The target was ribonuclease P protein component 2 from a Candidatus Aenigmatarchaeota archaeon.

Target sequence: MREKKRYIVFRIHSEQPVPYHSLKSAIIDSLLEFLGENDFAKAKPRLIKNLCNGKEGFLQTSPKWVDPCKFALALVHQVADQKIIIQTIKVAGTIKSGKLALIANKKFP

Starting minibinder sequence: SKEEKKERREELKAYLEEFKEEMEEFFDKQAEKETKDLPPEEKEKVEKKIERIKKKAIAVFEPRIEYAEKKETPDDIAETDFNDFDDYLDKNQ

In silico complex, binder last:
Amino acid sequence: MREKKRYIVFRIHSEQPVPYHSLKSAIIDSLLEFLGENDFAKAKPRLIKNLCNGKEGFLQTSPKWVDPCKFALALVHQVADQKIIIQTIKVAGTIKSGKLALIANKKFP
Amino acid sequence: SKEEKKERREELKAYLEEFKEEMEEFFDKQAEKETKDLPPEEKEKVEKKIERIKKKAIAVFEPRIEYAEKKETPDDIAETDFNDFDDYLDKNQ
């Protein structure tokens, strides 16, 4: 019960897959700018590296911080010299549910 | 296929429009929440600050929505849509 988690499941619209380190840096910078350092520390947003493949990914946070984190993701417009759009596919309570949402979304790649 | 690319572009446009509305609602609710117990002077100050942030955030979406809308032909929305997005942003700076 302590530490309920939410997963913001997202898709990256870009010409080339986005390298993880560059993606993480851009997302963290946007989160810090949007939330500020104090709220960032409370939200504890975390990219899950093994679920990020350059075209999609998972950002873990808590229920209270989901909306601010979604918006910070959407404000990322460039990574590794590529213009990108990060689209939130689903806010999931489990990784399994998030993976199912990505499968459904791939029907229209 | 052209049909799949057109559907993806239309889905992206719909997403951007819906998400923009969600952001507007979020900022409106945040303004109400943060000013609820404030004296009128402080309330107006905080509301104006939040409105400025809201307008800056929304400005990210409008060029993207307009670009997606204008590139309705299937051949034009493929991989080049993201490359051309940069030119659109420069034009509107």

All structures and binding outcomes described here came from computation, not measurement.

The first variant was M23K/F26L. Binder Met23 had rested on target Phe71, and binder Phe26 on target Phe34, Pro68 and Phe71. Predicted recognition of the target was poorer than with the starting sequence, which remained the parent. No reliable pose emerged. A new charge and the loss of a ring probably both suited this hydrophobic patch badly, though their effects could not be separated.

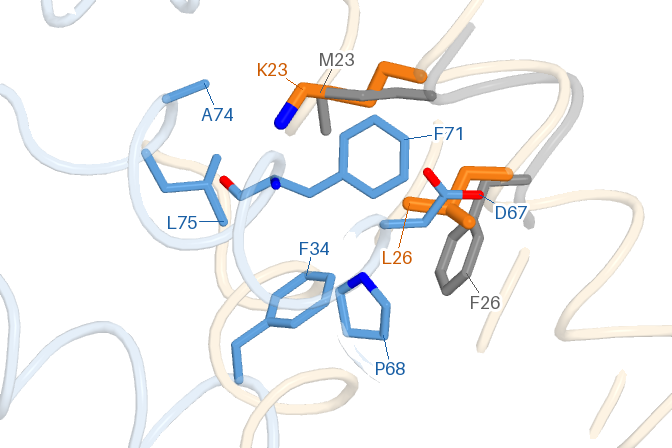
M23K/F26L laid onto the parent's pose near target Phe34, Pro68 and Phe71, with old side chains gray, new ones orange and target residues blue. In every panel, a dashed line is a polar contact in that particular model; some don't hold up in repeat predictions, and the text doesn't count them.

In L12E/R64F, binder Leu12 had touched target His13 and Ile85, while binder Arg64 had contacted target His77 and Ile85 and hydrogen-bonded to the backbone of Ala74 and Val76. Modeling suggested that the binder lost affinity. Its placement was uncertain, but phenylalanine cannot make those hydrogen bonds, and glutamate is a poor partner for isoleucine.

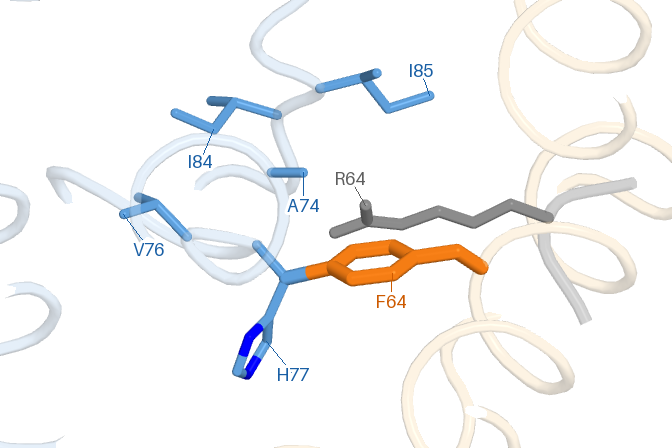
R64F near target Ala74, Val76, His77 and Ile85.

F27L/K49R replaced binder Phe27, which lay against target Phe34, and binder Lys49, which had no stable contact. This variant was predicted to outbind the parent sequence and took its place. In a shifted pose, Leu27 still met target Phe34, and Arg49 hydrogen-bonded to that residue's backbone. Binder Ile53 also reached Phe34, and binder Lys56 paired with target Glu33. These additions may have outweighed losses that included the salt bridge from binder Glu22 to target Lys70.

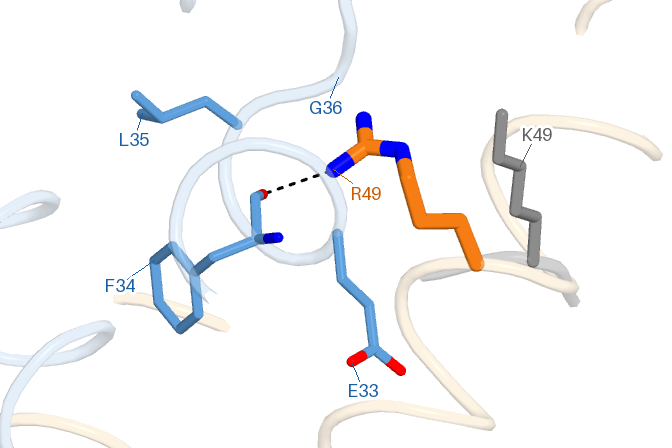
K49R near target Glu33 and Phe34, with the old binder laid onto the new pose.

V60Y/E79D altered binder Val60, which touched target His77, and binder Glu79, which had no lasting partner. The computed verdict was a loss. No dependable pose was found, possibly because tyrosine was too bulky for valine's place.

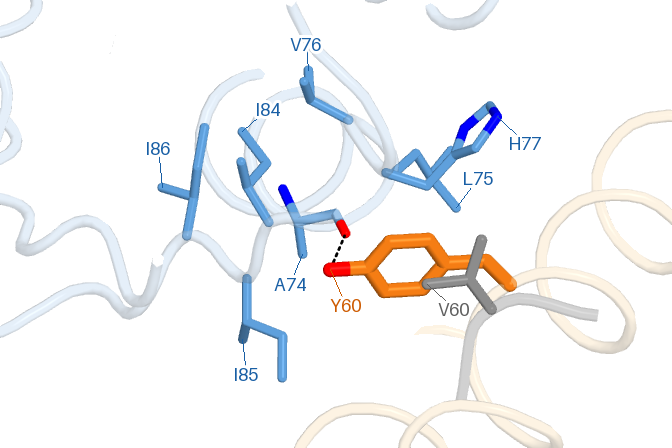
V60Y near target Leu75 and His77.

In M23F/K56R, binder Met23 had contacted target Phe71 and Leu75, and binder Lys56 had touched Leu75 while pairing with target Glu33. The mutations were expected to weaken the complex. The model could not place this variant with confidence. Since arginine kept the charge, the rigid ring at position 23 was the likelier cause.

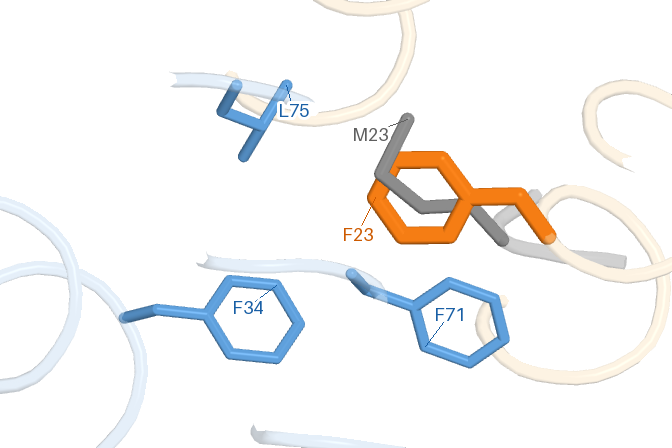
M23F near target Phe34, Phe71 and Leu75.

F26Y/V60L changed binder Phe26, seated on target Phe34, Pro68 and Phe71, and binder Val60, beside target His77. The predicted outcome for engagement of the target was a loss. The pose moved, and Leu60 touched target Leu75 and His77. Tyr26 met target Asp67 and Phe71 but left Phe34 and Pro68, suggesting that even an added hydroxyl disturbed the fit.

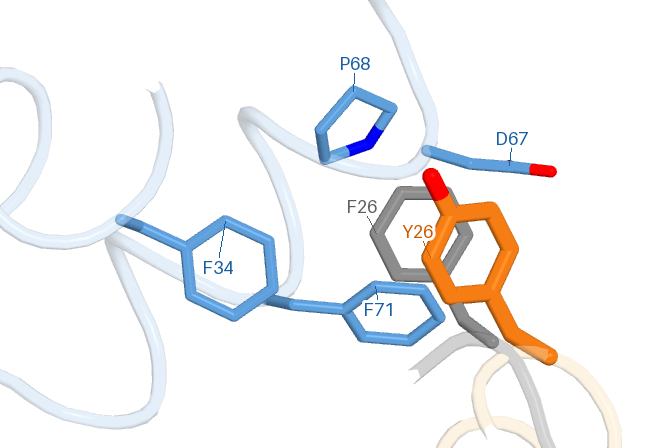
F26Y among target Phe34, Asp67, Pro68 and Phe71.

F26R/R64H replaced the same binder phenylalanine along with binder Arg64, which now rested on target Ile85. Modeled recognition was poorer than with the parent sequence. No trustworthy pose resulted. Like leucine and tyrosine before it, arginine may have failed to reproduce the packing of a plain aromatic ring.

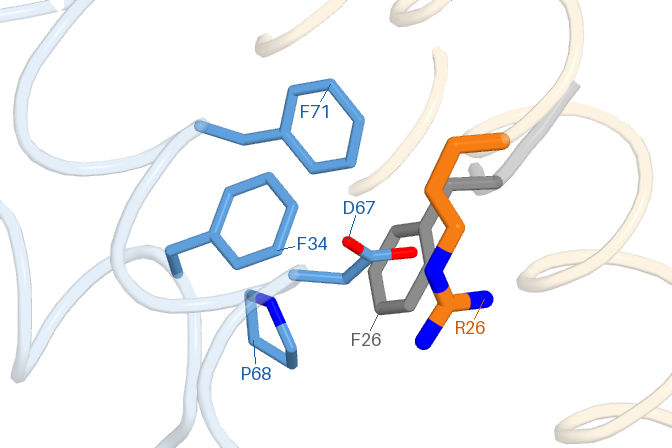
F26R near target Phe34, Pro68 and Phe71.

In K2E/Y88F, binder Lys2 had lacked a regular contact, whereas binder Tyr88 had lain on the target loop of Glu15, Gln16 and Pro17. Modeling suggested that the binder roughly retained its affinity, and the parent sequence was kept. Neither new residue held a contact, so that loop appeared to contribute little.

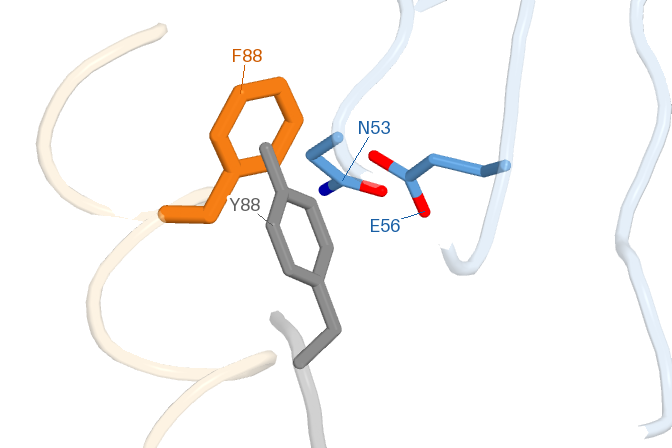
Y88F near target Asn53 and Glu56, with the old binder laid onto the new pose.

K56M/Y88E replaced the same tyrosine and binder Lys56, the partner of target Glu33 and Leu75. This binder was predicted to roughly match the parent sequence and was not adopted. Met56 only grazed Leu75, and Glu88 had no steady partner. The salt bridge seemed dispensable, although a restored hydrogen bond from binder Arg64 to the backbone of target Val76 may have compensated.

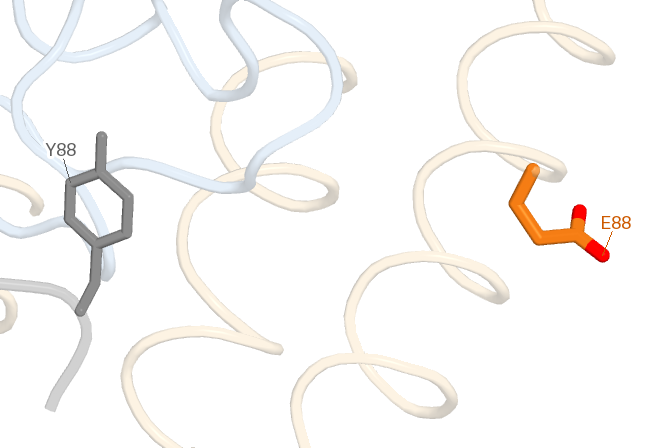
Y88E, with the old binder laid onto the new pose and no target residue close enough to draw.

In F82E/L89W, binder Phe82 had covered target Lys83, Ile84 and Ile85, while binder Leu89 had no persistent contact. The computed verdict was a gain, and the variant became the parent sequence. As the pose shifted, position 82 let go and Trp89 settled on target Lys83 and Ile85. Binder Leu12 regained target His13, and binder Arg64 bonded to the Val76 backbone. The broad indole plausibly took over from the lost phenyl ring.

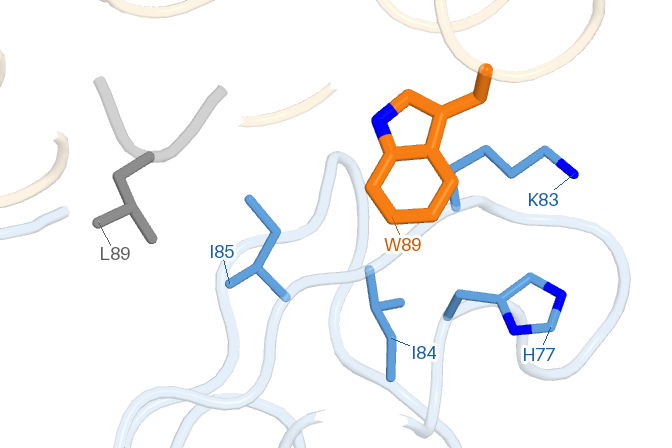
L89W near target Lys83 and Ile85, with the old binder laid onto the new pose.

F19I/D86Q changed binder Phe19, which lay on target Lys70, Phe71 and Ala74, and binder Asp86, which had no stable partner. The pair was expected to strengthen the complex and was carried forward. Ile19 kept Phe71 and Ala74, while Gln86 remained free. Binder Leu12 gained target Ile85, and binder Arg64 lost its bonds to target Ala74 and Val76. A smaller residue at position 19 may have let the helix reseat, though the contacts gave no clear explanation.

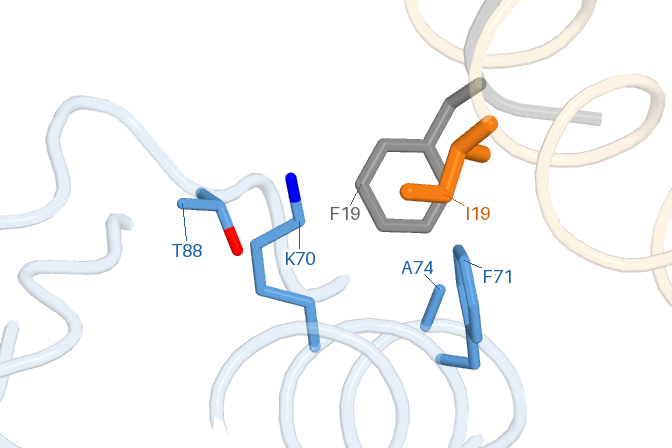
F19I near target Lys70, Phe71 and Ala74.

In L16V/V60F, binder Leu16 had touched target Ile85, and binder Val60 target His77. Predicted engagement of the target fell sharply. Both new residues kept those partners, but the pose changed, separating binder Glu4 from target Phe108 and binder Ile77 from target Ile85. Extra bulk at position 60 again may have displaced the binder, although shortening Leu16 could also have mattered.

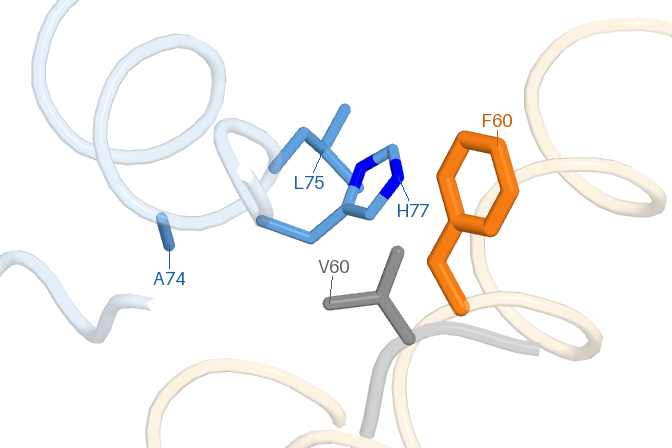
V60F near target Ala74, Leu75 and His77.

L27S/Q30N replaced binder Leu27, on target Phe34, and binder Gln30, which brushed target Asp39. Predicted recognition was poorer than with the parent sequence. Ser27 hardly reached Phe34, Asn30 had no steady contact, and binder Arg52 lost a salt bridge to target Glu33 as the pose moved. Serine was probably too small and polar to cover the ring.

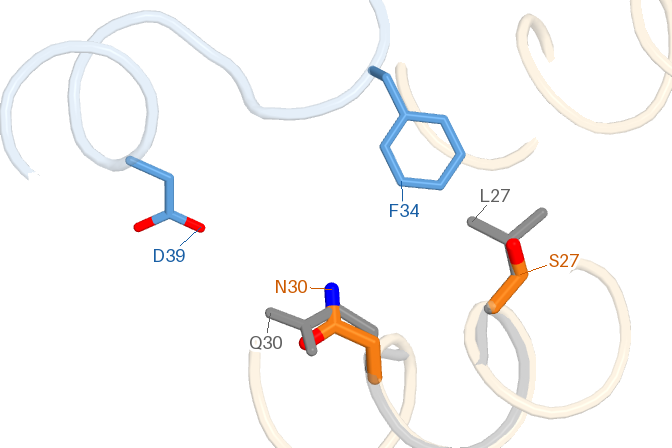
L27S/Q30N near target Phe34 and Asp39.

In Y15R/P74I, binder Tyr15 had packed against target Gln87 and Thr88 and hydrogen-bonded to the Thr88 backbone, while binder Pro74 had touched target His13. Modeling suggested a loss of affinity. Arg15 merely skimmed Gln87, Ile74 held no contact, and binder Leu12 and Leu16 lost target His13 and Ile85, respectively. Tyrosine's combination of ring and hydroxyl had probably anchored the helix to this strand.

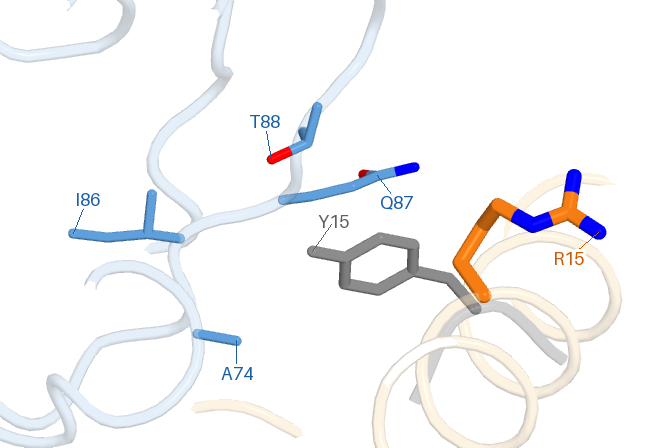
Y15R near target Gln87 and Thr88.

F61L/R64Q altered binder Phe61, on target Ala74 and Leu75, and binder Arg64, which touched target His77 and Ile85 and bonded to the backbone of His77 and Ile84. The variant was predicted to outbind the parent sequence and replaced it. Leu61 only brushed Ala74, and Gln64 kept just Ile85. In the new pose, however, binder Val60 gained target Leu75 and binder Trp89 reached target Asn53. Smaller side chains may have allowed a better overall seating.

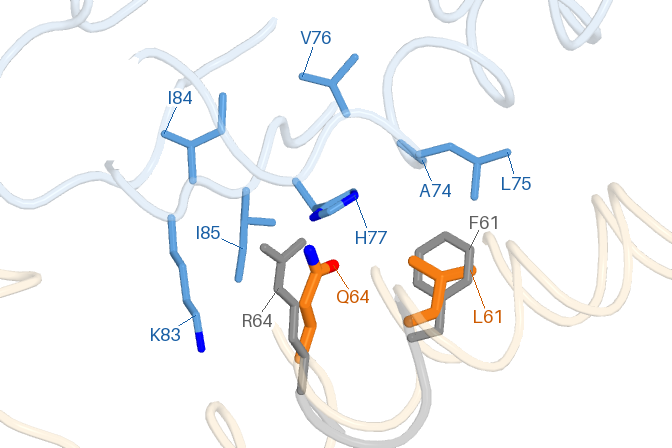
F61L/R64Q near target Ala74, Leu75, His77 and Ile85.

In V60I/Q64H, binder Val60 had contacted target Leu75 and His77, and binder Gln64 target Ile85. The computed verdict was a loss. The new residues kept the same partners, so the contacts did not explain it. The result did agree with the earlier variants that enlarged position 60 or put a ring at position 64.

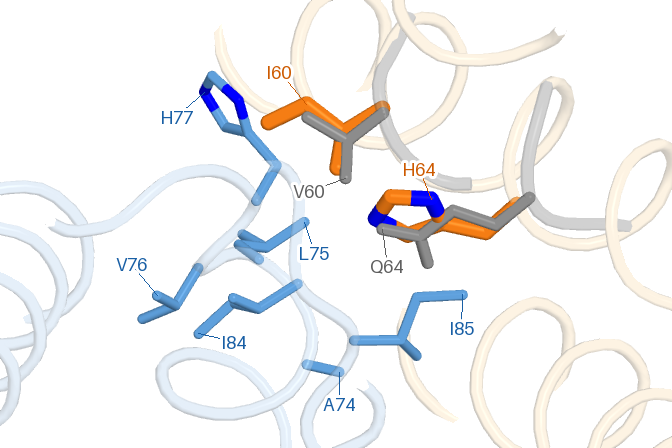
V60I/Q64H near target Leu75, His77 and Ile85.

A57G/E82K changed binder Ala57 and Glu82, which lightly touched target Leu75 and Lys55, respectively. The mutations were expected to leave the complex about as stable, and the parent sequence was retained. Gly57 still grazed Leu75 and Lys82 had no regular partner, suggesting that both positions were peripheral.

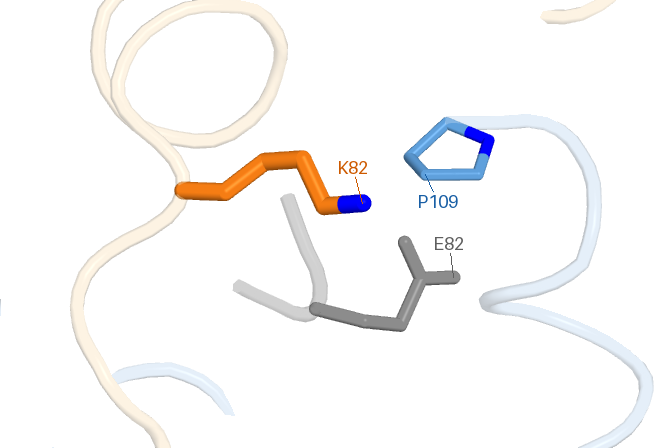
E82K near target Pro109, with the old binder laid onto the new pose.

The best design thus combined F27L/K49R, F82E/L89W, F19I/D86Q and F61L/R64Q. It had a confidently modeled interface and was predicted to bind far better than the starting sequence.

Final sequence: SKEEKKERREELKAYLEEIKEEMEEFLDKQAEKETKDLPPEEKEKVEKRIERIKKKAIAVLEPQIEYAEKKETPDDIAETDENDFQDYWDKNQ

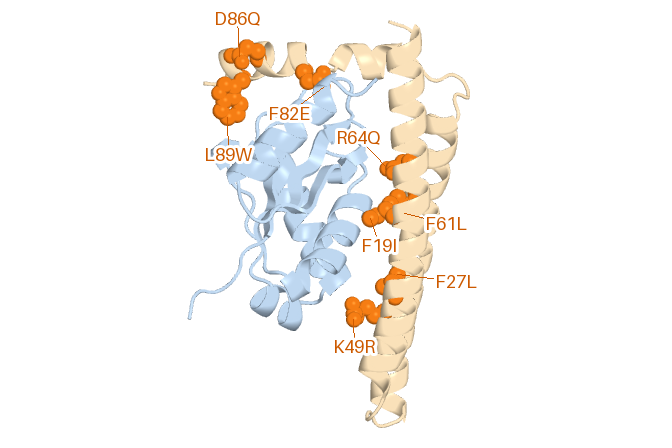
The final complex, with the target pale blue, the binder pale orange and side chains that differ from the start as orange spheres.

Because mutations came in pairs, preferences at single positions remained inferences. The predictions favored covering the target's hydrophobic patch of Phe34, Pro68, Phe71, Ala74 and Leu75 with binder Ile19, Met23, Phe26 and Leu27, with Arg49 bonding to the backbone at its edge. Along the target's strands, they favored binder Leu12 against His13 and Ile85, and binder Tyr15 at Gln87 and Thr88. Near target Leu75, His77 and Ile85, they favored a compact binder Val60, with Leu61 and Gln64. Binder Trp89, which ended on target Cys52 and Asn53, was also favored, whereas positions 2, 56, 57 and 88 appeared tolerant. The predictions disfavored charged or small polar residues at the hydrophobic contacts, the replacements tried for Met23 and Phe26, larger side chains at position 60, and rings at position 64.